# Side-chain swaps in a minibinder against an isochorismatase-like protein

An arginine on a target helix meets the starting binder in several ways, through backbone hydrogen bonds, side-chain packing and a salt bridge. The target is an isochorismatase-like domain-containing protein from Pseudomonadota, and its partner is a helical minibinder of 75 residues.

Target sequence: MMLQKDNSCLMVIDVQARLLPGIHESEKLVAYCDSLVELAQELSIPVFGTEQYPEGVGPTADGLRERVGEGEFTGKTFFSCVDAPQFQDKLKTITQDQVVICGMEAHACVLQSAMSFKAMGKQVFVVADAISARNPKDTEFAIARMREEGIKIITREMVGFEWLRRSDAEGFKLFSKKFLR

Starting binder: GRRPRRYPLSPEPFAALYREQPEEFERFVAAAIEYFLAHLEAARRRSPEKGELAEENLEDFLEEPAEVRAEMRRR

Structure prediction before any mutation:
Amino acid sequence: MMLQKDNSCLMVIDVQARLLPGIHESEKLVAYCDSLVELAQELSIPVFGTEQYPEGVGPTADGLRERVGEGEFTGKTFFSCVDAPQFQDKLKTITQDQVVICGMEAHACVLQSAMSFKAMGKQVFVVADAISARNPKDTEFAIARMREEGIKIITREMVGFEWLRRSDAEGFKLFSKKFLR
Amino acid sequence: GRRPRRYPLSPEPFAALYREQPEEFERFVAAAIEYFLAHLEAARRRSPEKGELAEENLEDFLEEPAEVRAEMRRR
Repeated sequence: MMLQKDNSCLMVIDVQARLLPGIHESEKLVAYCDSLVELAQELSIPVFGTEQYPEGVGPTADGLRERVGEGEFTGKTFFSCVDAPQFQDKLKTITQDQVVICGMEAHACVLQSAMSFKAMGKQVFVVADAISARNPKDTEFAIARMREEGIKIITREMVGFEWLRRSDAEGFKLFSKKFLR
Repeated sequence: GRRPRRYPLSPEPFAALYREQPEEFERFVAAAIEYFLAHLEAARRRSPEKGELAEENLEDFLEEPAEVRAEMRRR
């Protein structure tokens, strides 16, 4: 099934500034997560953020944090956000069947969150070019494992084209400017 | 002068944790340090510039619990 904008939410997992220097292609990761958030907000798609150990590790990267909104980030110590006590109230508000996931690390918090959302019965879509890790091999194997588990592996452009459906849709100009050029 | 800290943390969460659960505070700080060390090693492999940024991030973190400990000792 393709993504449906009226039945999707976007998860931005642990894109924390102080860890980015160690992350493979971290500048692309941040830019791609930011573009996904921008498009989601344009289309009124709910966006949820998480942060691992934010009291110690620190906040999500500035531009991304500002775009999502400061109160929209949930701090956690579990790797899967679905298992985090702090996320349970927000989890109850996720009525959408489709969960689109971006962030880091691909083989840790991303993988475990994707698996947990799938176990809840959600249709899980992981944006392969908007996830990363310290070691790109971990990203490669996380993607392969998620695909074998029935998690849908997509790209940032696929998300945009599927949410919009038509080149004359409201939001296409933003998508063209931020994703296609 | 000393460079400004990037992405500074609020001291209030650390102060509260230190006051109420000092053993948990120290475990929390130790866990955060392990995250920073793992990312520092990866950053150094990417470039000297990334390694320097990661070192600065760890230094910035370490100052924050140290400030809480120092303040609570004055009480």

Around this arginine, Arg18, the site includes target residues Leu19 to His24, Tyr53 to Pro59, and Arg134. All structures and binding effects described here are computed, not measured. Each mutant is built on the running best, initially the starting binder, and compared with it.

## 1. R6K/A43Y

Binder Arg6 makes a backbone hydrogen bond to target Arg18, and Ala43, in helix 2, rests on target Pro21. Predicted affinity falls sharply, and the mutant has no reliable pose. Tyrosine may be too large for the space beside Pro21, though neither swap is tested alone.

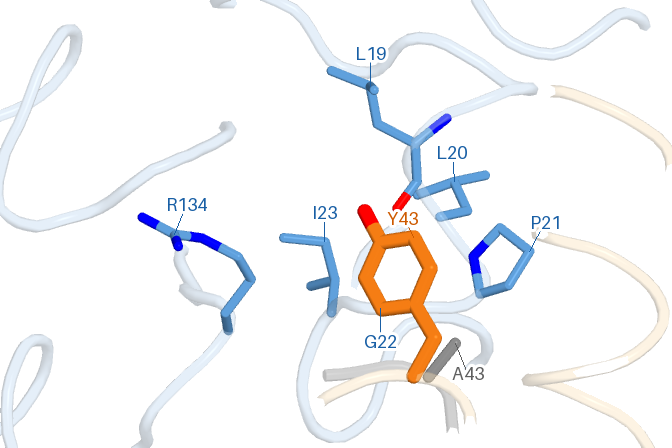
A43Y is overlaid on the earlier pose near target Pro21 and Gly22, with the old side chain gray, the new one orange and target residues blue. Throughout, dashed lines are the polar contacts of just the one model drawn; the description keeps to bonds found in a majority of the models.

## 2. F36H/H39Y

In helix 2, Phe36 packs against target Arg18, Leu19 and Val57, while His39 touches target Leu19, Ile23 and Arg134 and hydrogen-bonds to the Leu19 backbone. The mutant is expected to be a stronger binder and becomes the running best. His36 hydrogen-bonds to Arg18, and Tyr39 keeps the old packing partners while bonding to target Glu105 instead. Either new polar contact could explain the gain.

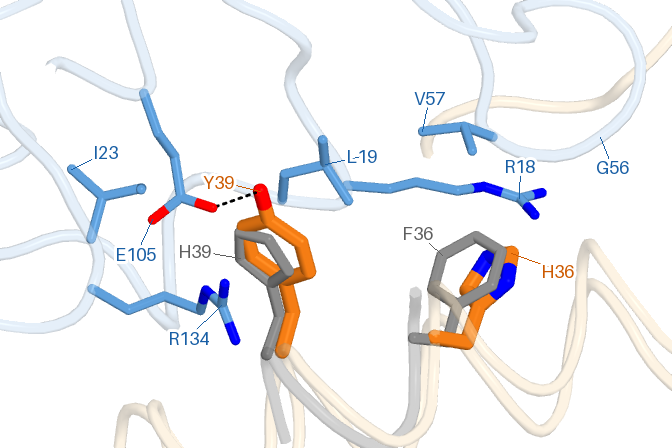
F36H and H39Y appear with target Arg18, Leu19, Glu105 and Arg134.

## 3. A31F/A32E/N57D

Binder Ala31 and Ala32 lie against target Tyr53 and Gly56, respectively, and Asn57, in helix 3, bonds to the target's Arg18 backbone. A large fall in predicted affinity follows, with no dependable pose. The larger side chains may crowd the target loop, and aspartate cannot donate a side-chain hydrogen bond as asparagine can.

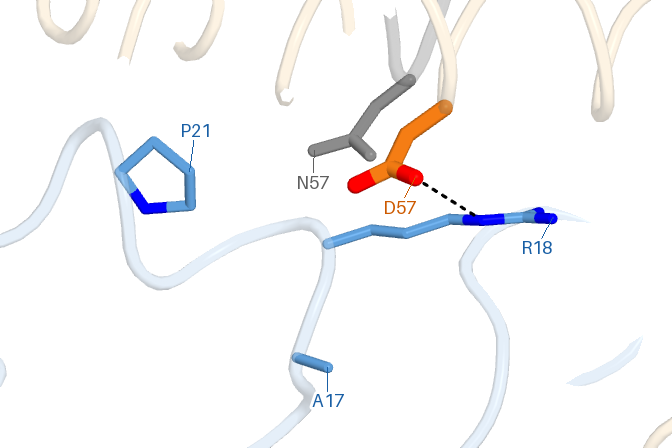
N57D is shown beside target Ala17, Arg18 and Pro21.

## 4. F28L/H36L/R46Q

Along helix 2, Phe28 covers target Tyr53, Glu55 and Gly56, His36 bonds to target Arg18, and Arg46 bonds to the target backbone at Gly22, Ile23 and Arg134. Predicted affinity is about level, so the running best stays. Leu28 retains Tyr53 and Glu55, Leu36 loses the hydrogen bond, and Gln46 bonds to the backbone from target Pro21 to Ile23. Gains and losses may cancel.

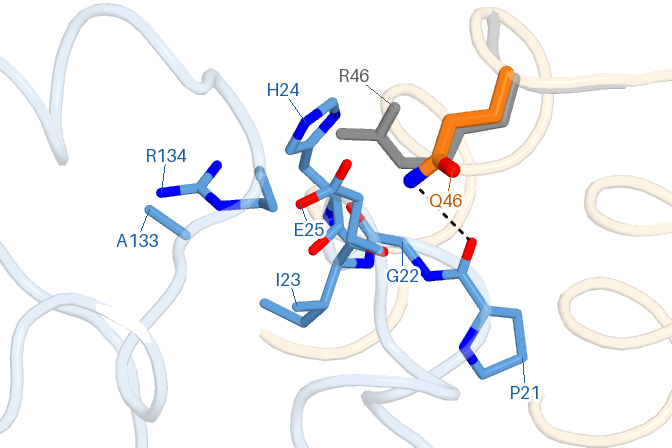
R46Q is drawn with target Pro21 to His24 and Arg134.

## 5. F28L/K50R

The swap of Phe28, which covers the target's Tyr53 loop, returns with one at helix 3 Lys50, which touches target Pro21 and pairs with Glu27. Predicted affinity rises, and both swaps carry forward. Arg50 keeps those contacts and adds a hydrogen bond to target Ser26. Leu28 holds only Tyr53, while binder Pro13 and Phe14 settle against target Glu55. Arginine's longer reach or this repacking may be responsible.

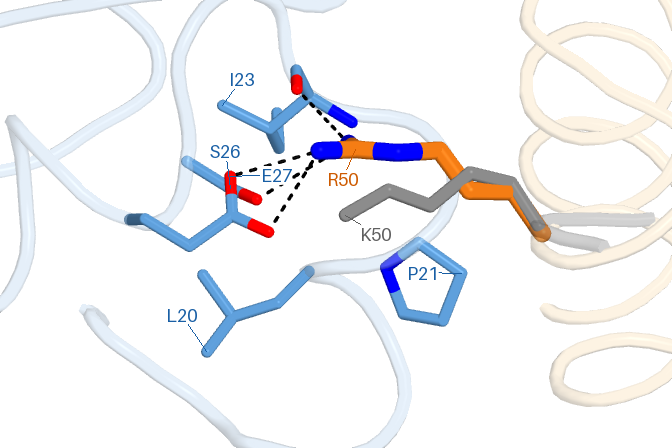
K50R appears with target Pro21, Ser26 and Glu27.

## 6. F14L/A42G/D60N

Phe14, in helix 1, contacts target Glu55 and Gly56. Binder Ala42 sits on target Gly22 and Arg134, and binder Asp60 grazes Arg18. This mutant is expected to be a much weaker binder and cannot be placed with confidence. Glycine may destabilize helix 2, and leucine may cover the target loop less well.

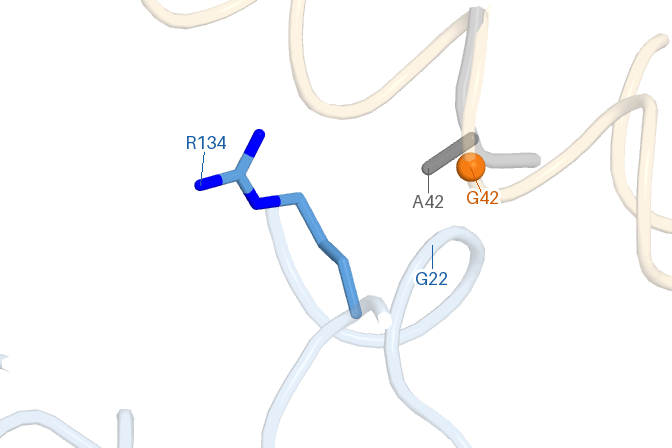
A42G is shown with target Gly22 and Arg134.

## 7. P8S/P13R/R50N

Binder Pro8 brushes target Arg18, Pro13 meets target Glu55, and Arg50 engages target Pro21, Ser26 and Glu27. Predicted affinity falls. Ser8 bonds to the target's Pro54 backbone, Arg13 finds no lasting partner, and Asn50 reaches only Pro21. Binder Tyr7 also loses its bond to Arg18. Both the shorter side chain at 50 and a shifted binder loop plausibly contribute.

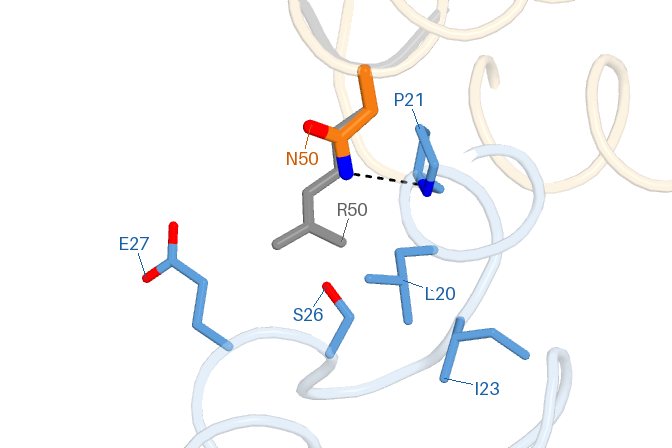
R50N is drawn beside target Pro21, Ser26 and Glu27.

## 8. Y35M/A38L/R73E

In helix 2, Tyr35 lies against target Gln52 and Val57, and Ala38 scarcely reaches target Arg134. Binder Arg73 has no stable target contact. With these swaps predicted affinity rises, giving a new running best. Met35 keeps Val57, Leu38 packs against Arg134, and Glu73 remains unengaged. Leucine may suit the arginine's aliphatic stem, but its share is not isolated.

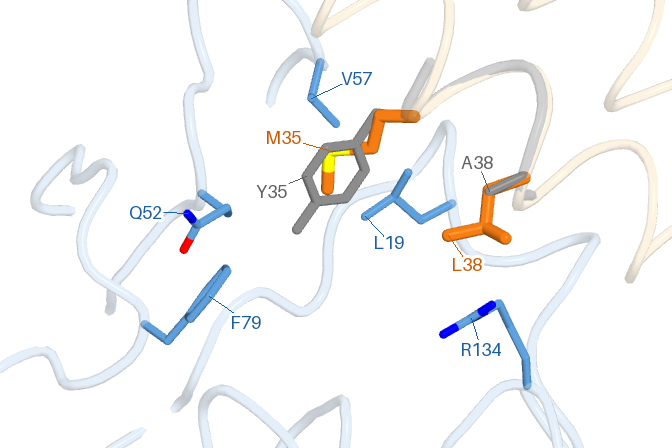
Y35M and A38L appear with target Gln52, Val57 and Arg134.

## 9. I33T/R46Q

Binder Ile33 makes no persistent target contact, whereas Arg46 bonds to the target backbone at Gly22 and Arg134. Predicted affinity hardly moves, and neither swap is kept. Thr33 stays unengaged and Gln46 retains only the Arg134 bond, suggesting that the other contacts of Arg46 contribute little.

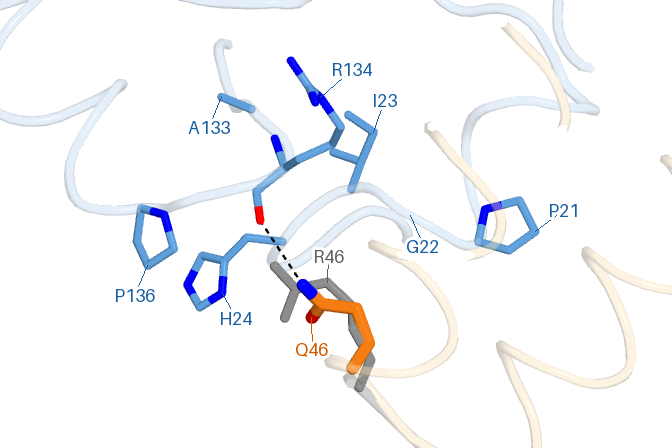
R46Q is shown near target Gly22, His24 and Arg134.

## 10. Y7R/F14R/Y39A

Tyr7, in the binder's opening loop, holds target Ala17 and Arg18. Phe14 covers target Glu55 and Gly56, and Tyr39 spans target Leu19, Ile23, Glu105 and Arg134. Predicted affinity falls steeply. Arg7 lands near the like-charged target Arg65, Arg14 only skims Glu55, and Ala39 keeps just Leu19. Lost aromatic packing and charge repulsion probably combine.

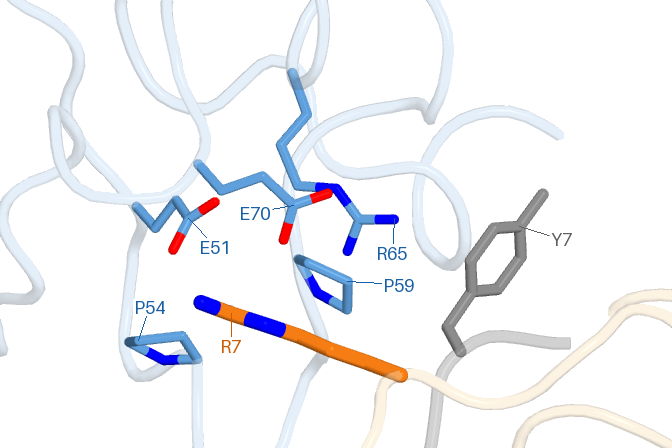
Y7R appears near target Pro59 and Arg65, with the old binder overlaid on the new pose.

## 11. S10N/A15K/I33T

Binder Ser10, Ala15 and Ile33, in the loop, helix 1 and helix 2, all lack steady target partners. Expected binding is essentially unchanged, and the running best stands. The replacements also lack partners, which likely explains the tolerance.

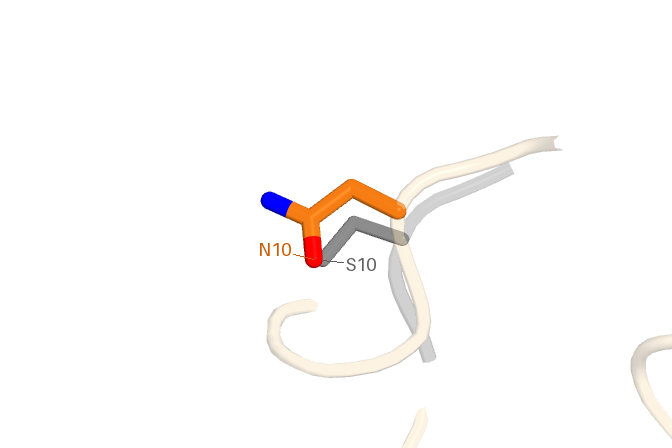
S10N is shown with no target residue close enough to draw.

## 12. A43L/F61L/E64Q

Binder Ala43 touches target Pro21. In helix 3, Phe61 lies on target Gly56 and Glu64 forms a salt bridge with target Arg18. A far weaker binder is predicted, without a trustworthy pose. Crowding at Pro21, loss of the flat ring and removal of the charge are all possible causes.

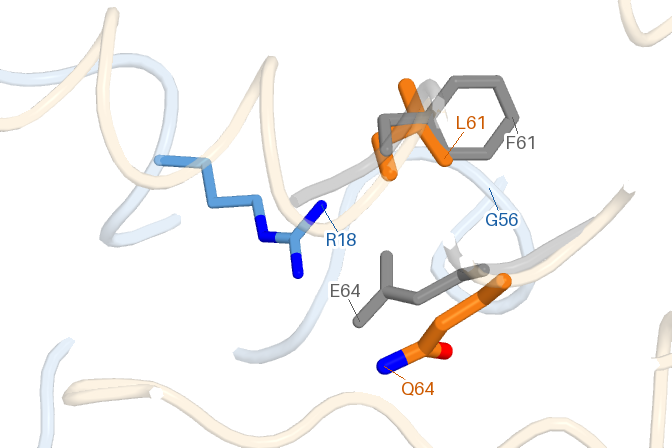
F61L and E64Q are overlaid on the earlier pose beside target Arg18 and Gly56.

## 13. Y7T/F14W/L28I

Binder Tyr7 contacts target Ala17 and Arg18, Phe14 target Glu55 and Gly56, and Leu28 target Tyr53. Predicted affinity falls by a wide margin. Thr7 touches only target Pro59, Trp14 loses Gly56, and Ile28 retains Tyr53. Binder Leu9 loses its packing on Arg18 and His36 its hydrogen bond, so a loosened hold on that arginine is a plausible cause.

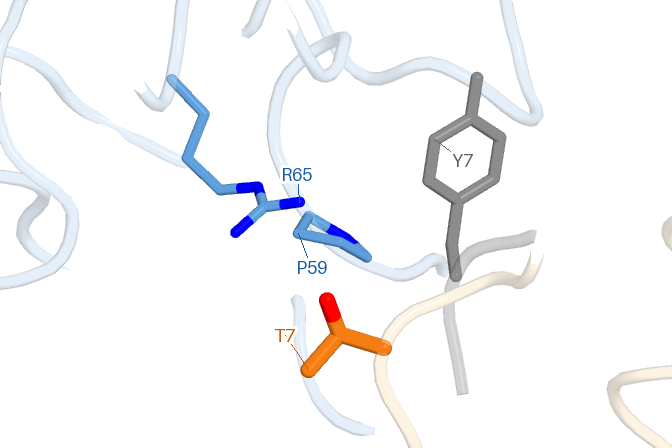
Y7T appears near target Pro59 and Arg65, with the old binder overlaid on the new pose.

## 14. A32L/A43G

Binder Ala32 fits against target Tyr53 and Gly56, and Ala43 against target Pro21. The mutant is expected to bind much more weakly, and its placement is uncertain. Leucine, like glutamate earlier, may overfill position 32. Position 43 may need alanine's small size and helix preference together, although every swap there comes with others.

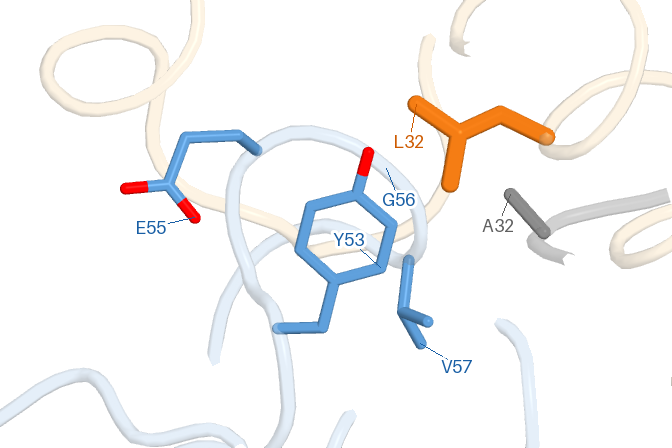
A32L is drawn with target Tyr53, Glu55, Gly56 and Val57.

## 15. A15K/R46Q/P65I

Binder Ala15 and Pro65 have no regular target contact, while Arg46 bonds to the target backbone and lies against target Ile23 and His24. Predicted affinity rises, and all three swaps are kept. Lys15 and Ile65 remain unengaged, Gln46 makes only glancing contact, and binder His36 gains packing on target Arg18. These contacts do not clearly explain the rise. Since the other two swaps also occur in neutral mutants, removing proline from helix 3 is a reasonable but unproven explanation.

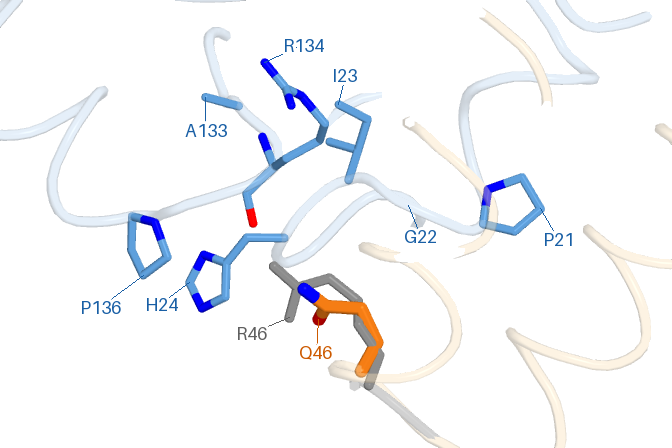
R46Q appears with target Pro21 to His24 and Arg134.

## 16. L53K/F61N

In helix 3, Leu53 rests on target Pro21 and Phe61 on target Gly56. The prediction is a weaker binder, and the swaps are dropped. Lys53 still reaches Pro21, but Asn61 only brushes target Arg18 and Gly56. Losing the ring over glycine may be the cost, consistent with the mutant containing F61L.

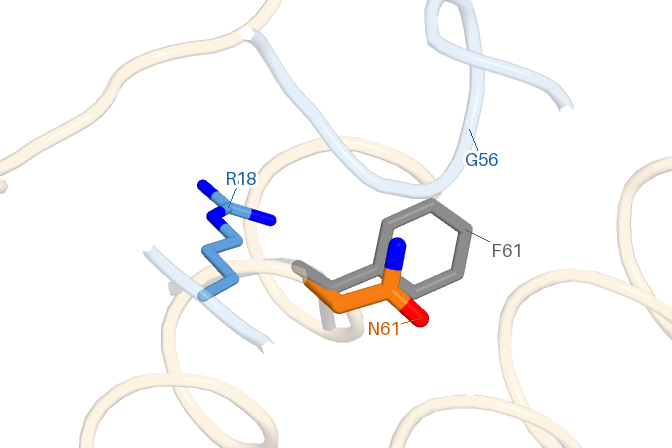
F61N is shown beside target Arg18 and Gly56.

## The resulting design

Mutant 15 is the best overall, with predicted affinity far above that of the starting binder. It carries A15K/F28L/Y35M/F36H/A38L/H39Y/R46Q/K50R/P65I/R73E, and its interface is modelled with confidence.

Final binder: GRRPRRYPLSPEPFKALYREQPEEFERLVAAAIEMHLLYLEAARRQSPERGELAEENLEDFLEEIAEVRAEMERR

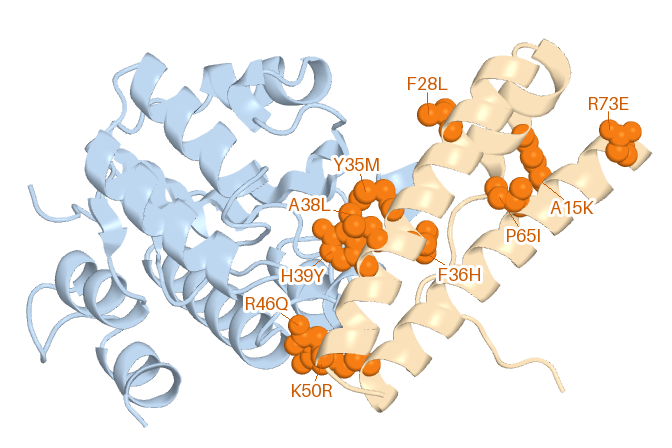
The whole final complex shows the target in pale blue, the binder in pale orange and the side chains that differ from the start as orange spheres.

## What the target wants from a binder

Because the swaps come in groups, preferences at single positions are inferences. The predictions favor surrounding target Arg18 with packing from binder Tyr7 and Leu9, hydrogen bonds from His36, Asn57 and the Tyr7 backbone, and a negative charge at 64. They also favor tyrosine at 39 to reach target Glu105, leucine at 38 against target Arg134, and a long hydrogen-bond donor, arginine, at 50 near target Ser26 and Glu27.

Over target Gly56, the models prefer phenylalanine at binder positions 14 and 61, with nonpolar Leu28 and Met35 meeting target Tyr53 and Val57. Alanine appears to suit the close approaches at 32, 42 and 43, while positions 10, 15, 33 and 46 tolerate the swaps tried. The predictions argue against bulk at 32 or 43, glycine in helix 2, a shorter side chain at 50, and stripping the rings from 7, 14, 39 or 61.